# Shaping a minibinder for hypoxanthine phosphoribosyltransferase

The target is a bacterial hypoxanthine phosphoribosyltransferase, an enzyme of purine salvage. Its binding site spans a helix and neighbouring loops and strand, faced by the two helices of a 64-residue minibinder.

Target sequence: MAKKLSVRLEKKYFKKILFTELEVRKRTGEMTLEIAQDCREKEVVIVGILKGSFMFFSDLVKLLYIHDIHPYIDFMILSSYGSSTKSSGKVKLDRDITTPLEGKWVLLVDDILDTGRTLSFAKLHLSRFHPEEVKTCVFLDKPSRRVAVIKPDYRCFEVEDLFVVGYGLDWNNRFRNLPYVAVIDESSLPPG

Starting binder: MKPFSPPIKMVLKNLAYAFRQIAEHEEREAAGEYISDSEKQRYEDLKEYVEELREMLAELLKEQ

The predicted pose of the binder on its target:
Amino acid sequence: MAKKLSVRLEKKYFKKILFTELEVRKRTGEMTLEIAQDCREKEVVIVGILKGSFMFFSDLVKLLYIHDIHPYIDFMILSSYGSSTKSSGKVKLDRDITTPLEGKWVLLVDDILDTGRTLSFAKLHLSRFHPEEVKTCVFLDKPSRRVAVIKPDYRCFEVEDLFVVGYGLDWNNRFRNLPYVAVIDESSLPPG
Amino acid sequence: MKPFSPPIKMVLKNLAYAFRQIAEHEEREAAGEYISDSEKQRYEDLKEYVEELREMLAELLKEQ
Repeated sequence: MAKKLSVRLEKKYFKKILFTELEVRKRTGEMTLEIAQDCREKEVVIVGILKGSFMFFSDLVKLLYIHDIHPYIDFMILSSYGSSTKSSGKVKLDRDITTPLEGKWVLLVDDILDTGRTLSFAKLHLSRFHPEEVKTCVFLDKPSRRVAVIKPDYRCFEVEDLFVVGYGLDWNNRFRNLPYVAVIDESSLPPG
Repeated sequence: MKPFSPPIKMVLKNLAYAFRQIAEHEEREAAGEYISDSEKQRYEDLKEYVEELREMLAELLKEQ
């Protein structure tokens, strides 16, 4: 159960709480059971895209234990790289996995699928190591922003084109540690 | 002629999709349709992604 935080915090920064802690826990549990059923008897590798996925990834891995799934664990760090204030937007691989993927059932985990550029890059990259397959798992799906040809194999929630924080999702590296998901009141933030 | 490798095919499929989406957006704009701020941002994102995809394709073709 997610109780509302102090009225001051919520009034200052958030328009509303979109998903409570309880709703997040319930949906993550449901999705993890689905994943466990699909990967039973497989050699499983779970790869998280940092930093945003860290809370979702941690809870997912713990829930897989309950279903007697004991995966290899690894991470990728991806960034947007630009040489100036002009956008490059280019996805860059800052830290690669070290776990062998050949013949493995790979679960690629990210926090939010919006444009799909990051997830598509990661999926393509991991596929070059000849896994049995690469399944994608996202906490939030925002299809209104999609530009890449990709959809998640597993998702907890679909969201509208809203600016959300919490459960790993941030604004200016803040609010990642909220156990719930909130919609940012953009008028409460410094100008862009 | 040899088939494209799986990574090259993925990039080509994304390029084809992105170009179609760009063309459709421009047609809607020319027709005077309402276009939301979210859709305008997506259009800019599509154009950026095309440039990224072109670079990826060039690198993949060098690797063969």

All structures and binding effects are computed estimates, untested by experiment. Each round alters the current lead, the best design so far. Residues numbered up to 64 are the binder's, and all higher numbers are the target's.

## 1. E48D

Q: Glu48, on the binder's second helix, forms a salt bridge with target Arg117. What's the verdict on E48D?

A: Neutral, with predicted binding about the same, so the current lead stays. The shorter Asp48 only grazes Arg117, suggesting that this bridge is dispensable.

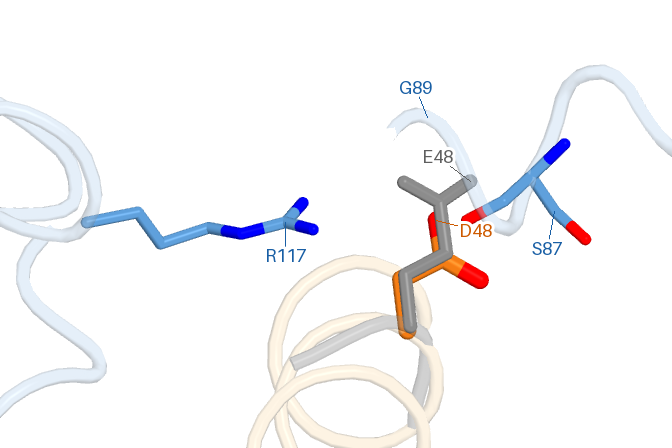
E48D beside target Ser87, Gly89 and Arg117, with the old side chain gray, the new one orange and target residues blue. Here and below, any dashes link polar atoms that lie close in one sampled model; the text counts only contacts that most of the models share.

## 2. E52D and E63D

Q: Second-helix Glu52 and Glu63 form salt bridges with Arg117 and Arg128, respectively. Is the E52D/E63D variant predicted to bind less well than the current lead?

A: Yes, less well, and it is dropped. Both bridges survive, and Met56 and Leu60 gain packing, though Ser38 loses its hydrogen bond to Asp161. These contacts offer no clear explanation.

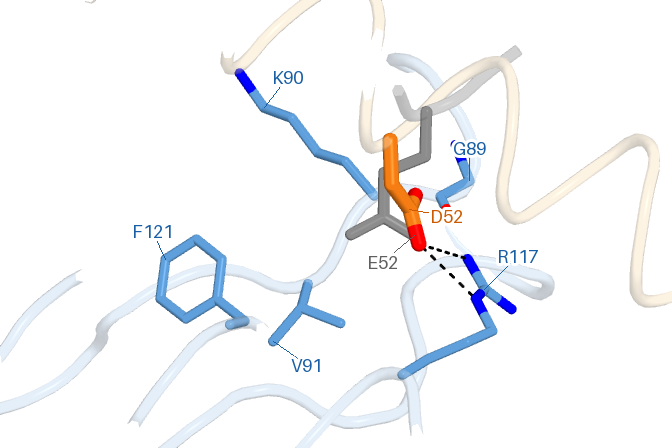
E52D with target Lys90, Val91, Arg117 and Phe121.

## 3. K13R and E63A

Q: First-helix Lys13 brushes Val149, while Glu63 pairs with Arg128. Do K13R and E63A compromise predicted recognition of the target?

A: No, it is essentially unaffected, and the current lead stays. Arg13 also just brushes Val149, and Ala63 makes no lasting contact. The bridge at the helix end appears to add little.

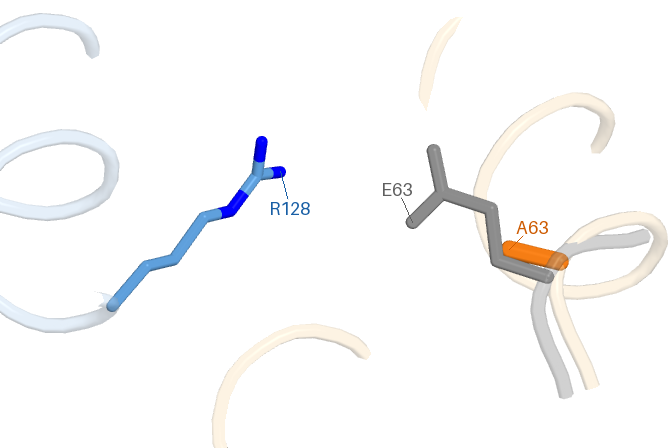
E63A with target Arg128.

## 4. D45N

Q: Second-helix Asp45 rests against Thr115 and forms a salt bridge with Arg145. Might the D45N variant be expected to bind more poorly?

A: Yes, poorer binding is expected, so it is set aside. Uncharged Asn45 only skims Thr115, Arg117 and Val147, and Ser38's hydrogen bond disappears. Losing the bridge with no firm replacement may be the cost.

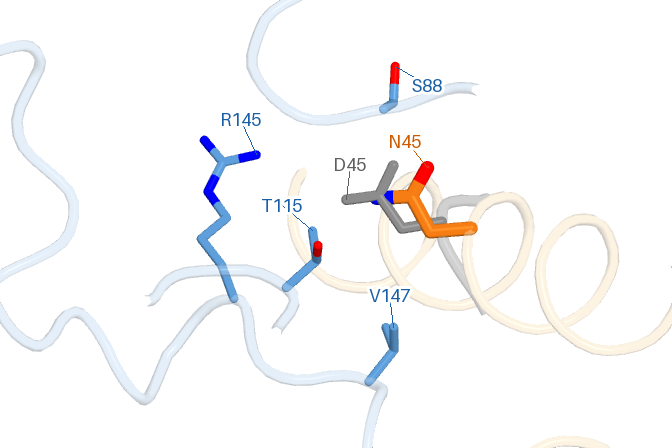
D45N with target Thr115, Arg145 and Val147.

## 5. R42W

Q: Second-helix Arg42 hydrogen-bonds to the backbone of Arg146. Which is predicted to bind more tightly, the R42W variant or the current lead?

A: The current lead, which stays. Trp42 keeps a bond to that backbone and Leu60 gains packing on Leu124, while Ser38's bond goes. A rigid ring may suit this loop less than flexible arginine, but the contacts leave the cause unclear.

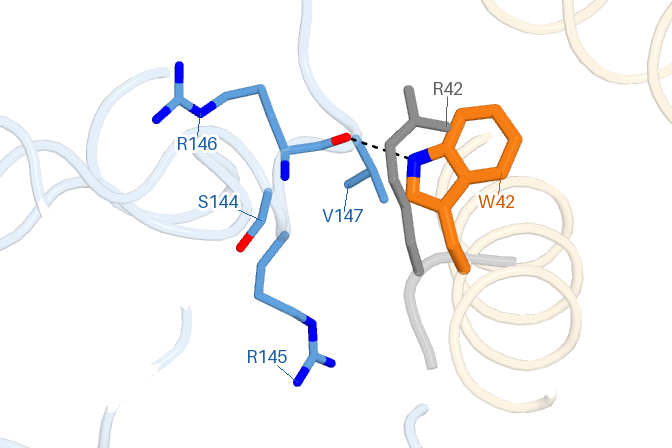
R42W with target Arg145, Arg146 and Val147.

## 6. Y49W

Q: Second-helix Tyr49 lies against Arg117, Val147 and Ala148. What's the verdict on Y49W?

A: Favourable: predicted binding improves, and this becomes the current lead. Trp49 keeps those partners and adds Ser120, so its larger ring probably fills the space between helix and loop better. Met56 gains packing on Phe121 and Leu124, and Leu60 on Leu124. Ser38's bond is lost here too, so it seems inessential.

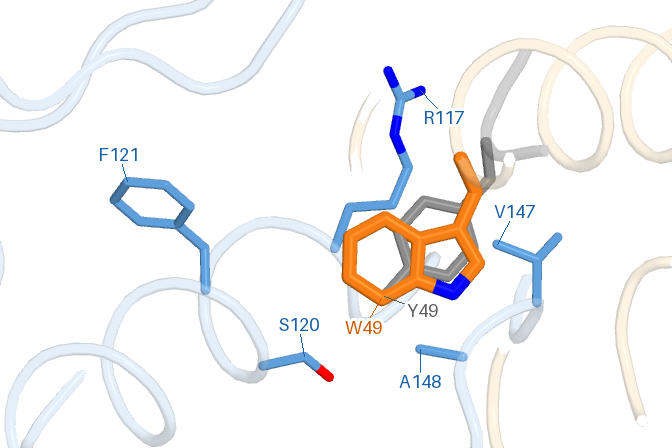
Y49W with target Arg117, Ser120, Val147 and Ala148.

## 7. R42Y, M56L and L60N

Q: Arg42 bonds to Arg146's backbone. Farther along the helix, Met56 contacts Phe121 and Leu124, and Leu60 contacts Leu124 and Arg128. With R42Y, M56L and L60N, is the design predicted to bind less well?

A: Yes, much less well, and it is dropped. Tyr42 trades the hydrogen bond for packing on Val147, Leu56 reaches only Phe121, and Asn60 hardly meets Arg128. Asp45 also loses its Arg145 bridge. Reduced hydrophobic cover on Leu124 may contribute, but no single swap can be blamed.

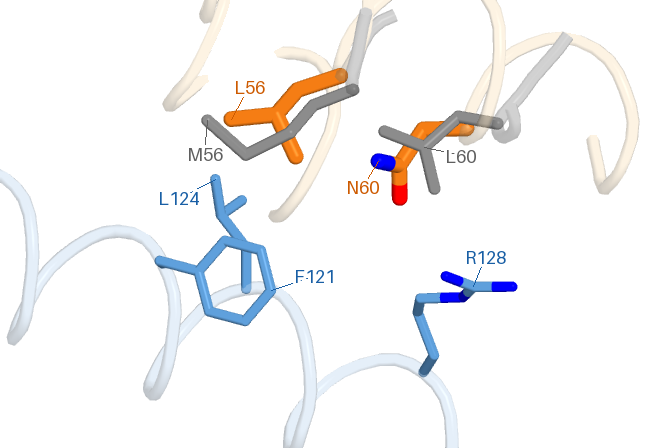
M56L and L60N with target Phe121, Leu124 and Arg128.

## 8. L46F and E52Q

Q: Second-helix Leu46 sits against Val147, and Glu52 pairs with Arg117. Do L46F and E52Q compromise predicted recognition?

A: No, it improves, and both swaps enter the current lead. Phe46 stays on Val147. Gln52 gives up the bridge, nestles against Lys90, Val91 and Phe121, and hydrogen-bonds to Val91's backbone. Asp45 gains packing on Arg117. A neutral amide plausibly suits this partly nonpolar spot, though either swap could supply the gain.

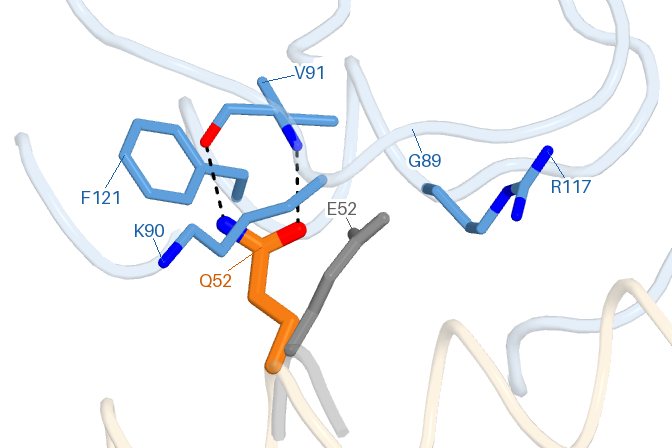
E52Q with target Lys90, Val91, Arg117 and Phe121.

## 9. N14F

Q: First-helix Asn14 touches Val149 and hydrogen-bonds to its backbone. Might the N14F variant be expected to bind more poorly?

A: Yes, far poorer binding is expected, and it is discarded. Phe14 contacts Ser120, Leu124 and Val149, while Met10 loses Ser120. The ring cannot make the hydrogen bond, and extra packing apparently fails to compensate.

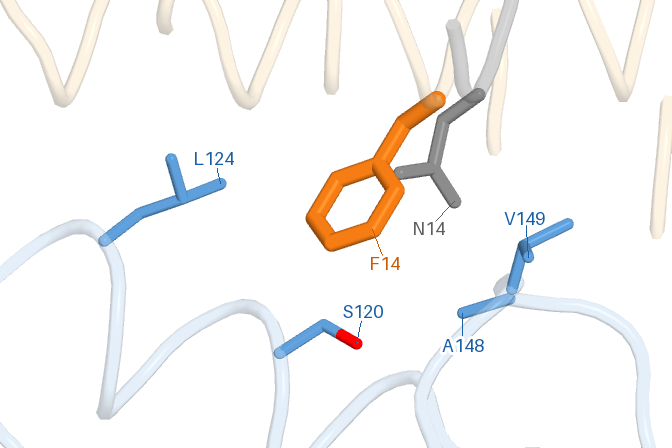
N14F with target Ser120, Leu124 and Val149.

## 10. E48D

Q: Glu48 now touches Ser88, bonds to Gly89's backbone and pairs with Arg117. Which is predicted to bind more tightly, the E48D variant or the current lead?

A: Neither; they look equivalent, and the current lead stays. Asp48 loses the bridge but bonds to Ser87 and Gly89's backbone, also resting against Gly89. One set of polar contacts seems to replace another.

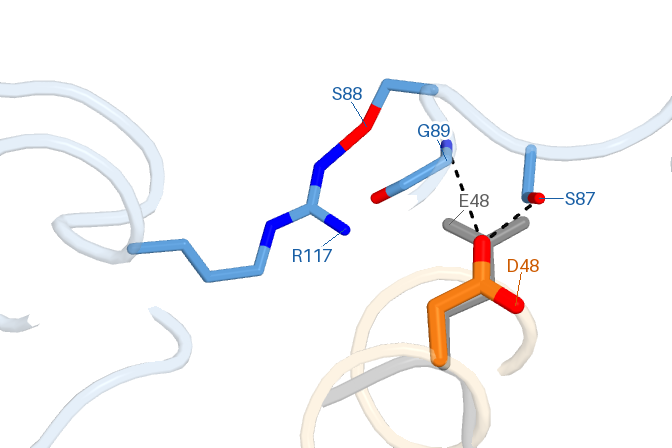
E48D with target Ser87, Ser88, Gly89 and Arg117.

## 11. W49A

Q: Trp49 lies against Arg117, Ser120, Val147 and Ala148. What's the verdict on W49A?

A: Strongly unfavourable, with much weaker predicted binding, so Trp49 stays. The variant cannot be placed reliably on the target, leaving its contacts unknown. Replacing the ring with a methyl group presumably empties the centre of the interface.

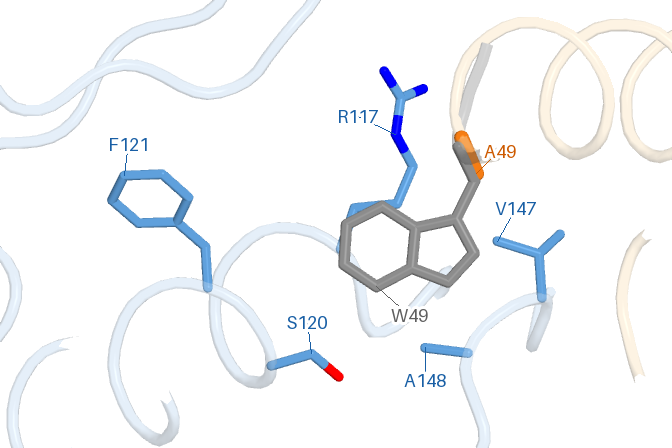
W49A with target Arg117, Ser120, Val147 and Ala148.

## 12. N14R

Q: Asn14 holds Val149 through packing and a backbone hydrogen bond. Is the N14R variant predicted to bind less well than the current lead?

A: Yes, far less well, and Asn14 stays. No dependable bound arrangement emerges. Arginine can donate hydrogen bonds, but may be too long to do so where the compact amide fits.

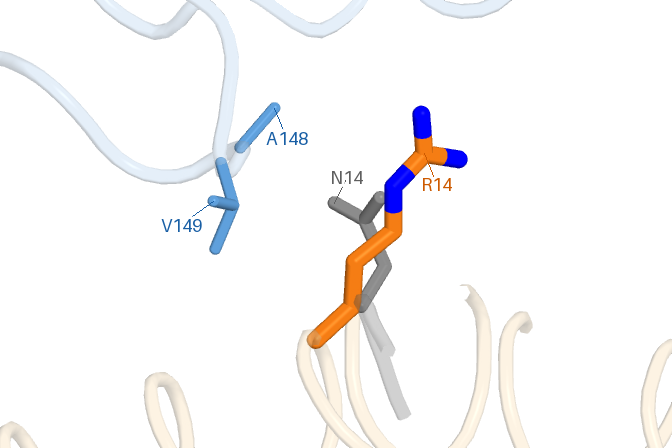
N14R with target Ala148 and Val149.

## 13. I8V

Q: First-helix Ile8 has no persistent target contact. Does I8V compromise predicted recognition?

A: No, it is about the same, and the current lead stays. Val8 also stays clear of the target, which probably explains why trimming one carbon matters little.

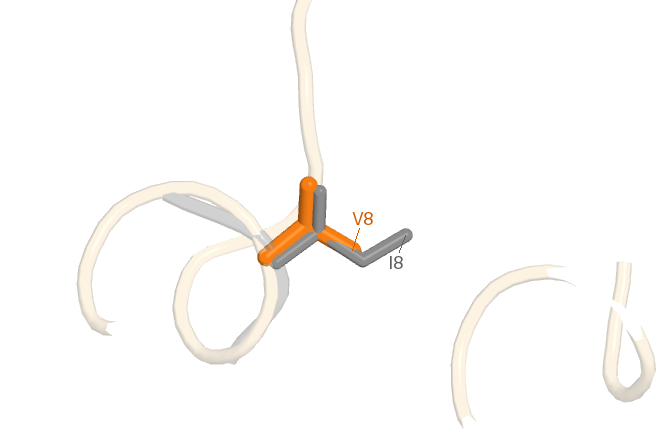
I8V, with no target residue near enough to draw.

## 14. W49Q

Q: Trp49 spans Arg117 and Ser120 on the target helix and Val147 and Ala148 on the loop. Might the W49Q variant be expected to bind more poorly?

A: Yes, much poorer binding is expected, and it is dropped. Gln49 only grazes Arg117, Val147 and Ala148, and Asp45 loses its packing on Arg117. A smaller, polar side chain seems unable to replace the ring's broad surface.

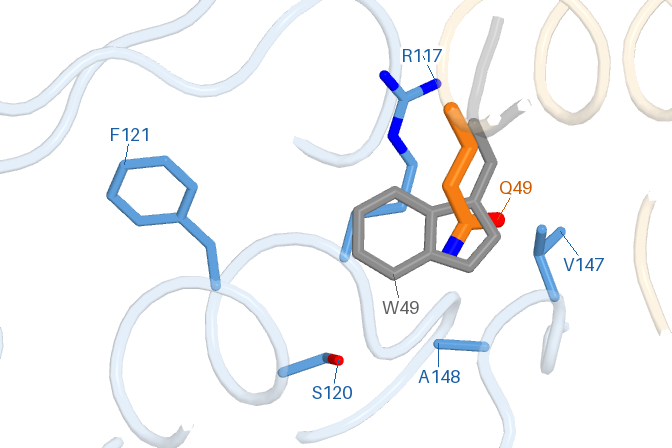
W49Q with target Arg117, Ser120, Val147 and Ala148.

## 15. W49M

Q: W49M replaces the same ring, which touches both helix and loop. Which is predicted to bind more tightly, this variant or the current lead?

A: The current lead, which stays. Met49 retains Val147 and Ala148 but loses Arg117 and Ser120. The setback is smaller than with alanine or glutamine, suggesting that hydrophobic bulk helps and a large ring helps more.

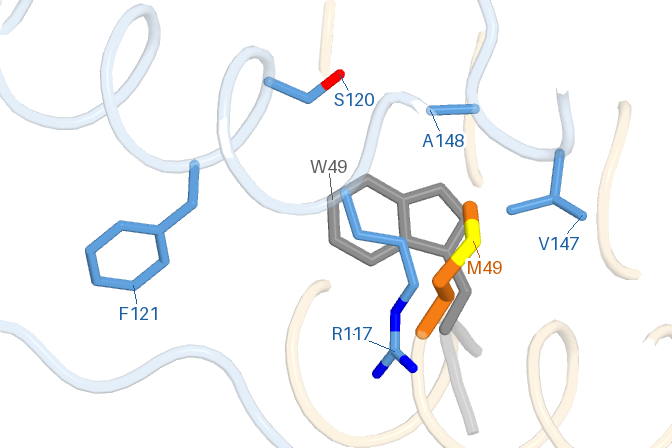
W49M with target Arg117, Ser120, Val147 and Ala148.

## 16. N14Y, E48L and E63Q

Q: Asn14 bonds to Val149's backbone, Glu48 engages Ser88, Gly89 and Arg117, and Glu63 pairs with Arg128. What's the verdict on N14Y, E48L and E63Q?

A: Strongly unfavourable for predicted binding, so none is kept. Tyr14 touches Val149 without the hydrogen bond, Leu48 merely rests on Ser88 and Arg117, and Gln63 hydrogen-bonds to Arg128. Met10 and Trp49 both lose Ser120. Earlier rounds make position 14 the main suspect, though this round cannot isolate it.

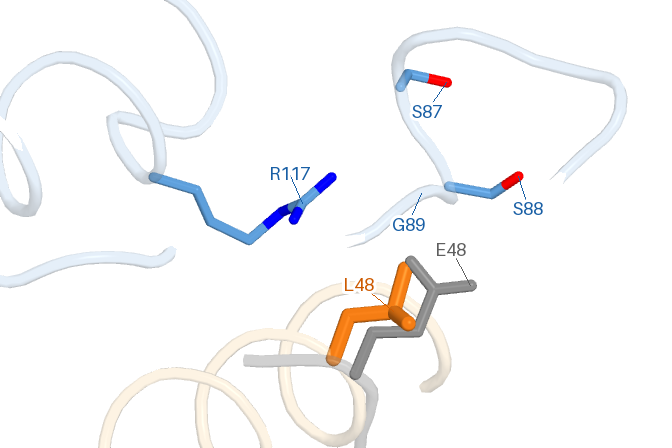
E48L with target Ser88, Gly89 and Arg117.

## 17. V11A, E48D and A58P

Q: First-helix Val11 touches Leu124, Glu48 engages Ser88, Gly89 and Arg117, and second-helix Ala58 has no regular partner. With V11A, E48D and A58P, is the design predicted to bind less well?

A: No, it is predicted to bind better and becomes the current lead. Ala11 still touches Leu124, Asp48 bonds to Ser87 and Gly89's backbone, and Pro58 stays off the target. Pro7 gains Ser127, Met10 gains Lys123, and Gln41 bonds to Lys86's backbone. E48D alone is neutral, so the other swaps or the combination may reseat the helices.

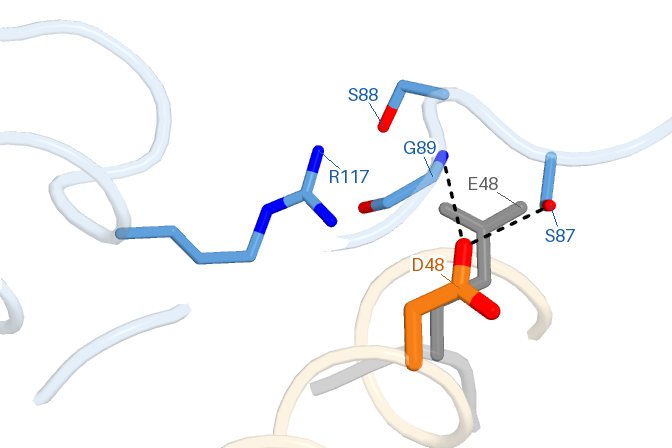
E48D with target Ser87, Ser88, Gly89 and Arg117.

## 18. E24I, D45N and R54Q

Q: First-helix Glu24 and second-helix Arg54 lack stable target contacts. Asp45 now hydrogen-bonds to Ser88 and forms a salt bridge with Arg117, packing against it. Do E24I, D45N and R54Q compromise predicted recognition?

A: No, it is roughly unchanged, and the current lead stays. Ile24 and Gln54 remain uninvolved, while Gln41 and Glu44 lose their loop contacts. Asn45 hydrogen-bonds to Arg117 and rests on Val147, firmer contacts than in round 4 that may offset the lost charge.

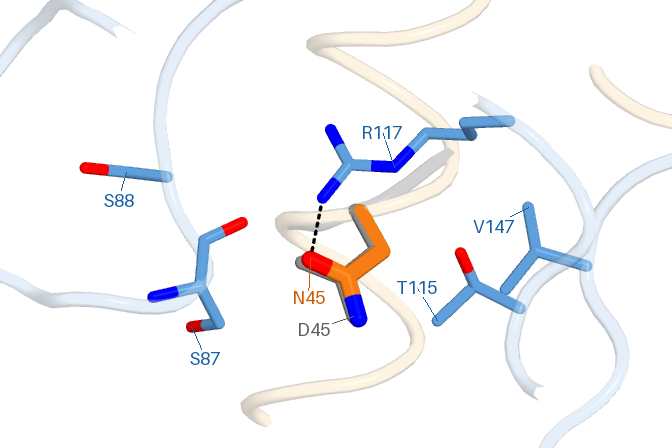
D45N with target Ser88, Arg117 and Val147.

## What the target wants

The best design comes from round 17 and carries V11A, L46F, E48D, Y49W, E52Q and A58P. It has a confidently modelled interface and far better predicted binding than the start.

Final binder: MKPFSPPIKMALKNLAYAFRQIAEHEEREAAGEYISDSEKQRYEDFKDWVEQLREMLPELLKEQ

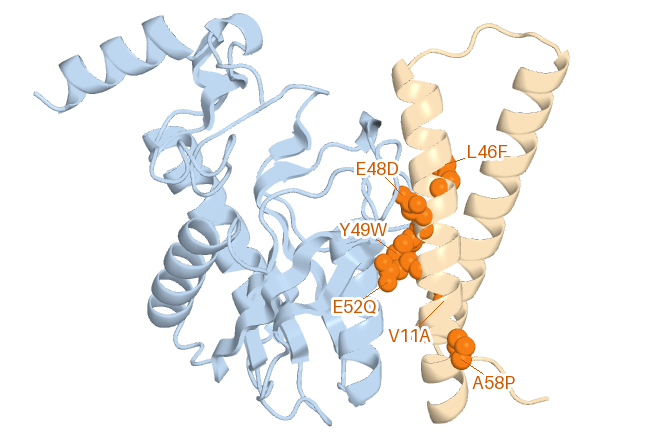
The final complex, with the target pale blue, the binder pale orange and side chains that differ from the start as orange spheres.

The predictions favor two anchors: a large aromatic, best of all tryptophan, at binder position 49 between target Arg117, Ser120, Val147 and Ala148, and a compact asparagine at 14 bonding to Val149's backbone. Around them, the best model places hydrophobic Met10, Ala11 and Met56 on Leu124, Phe46 on Val147, and neutral Gln52 at Val91's backbone, although these are not tested singly.

The predictions also favor keeping Arg42 at Arg146's backbone and a polar side chain at 45, with aspartate the safer choice. Either acid serves at 48, and the salt bridge from 63 looks optional. They argue against smaller side chains at 49, long or bulky ones at 14, and aromatics at 42, and more tentatively against stripping hydrophobic cover from Leu124.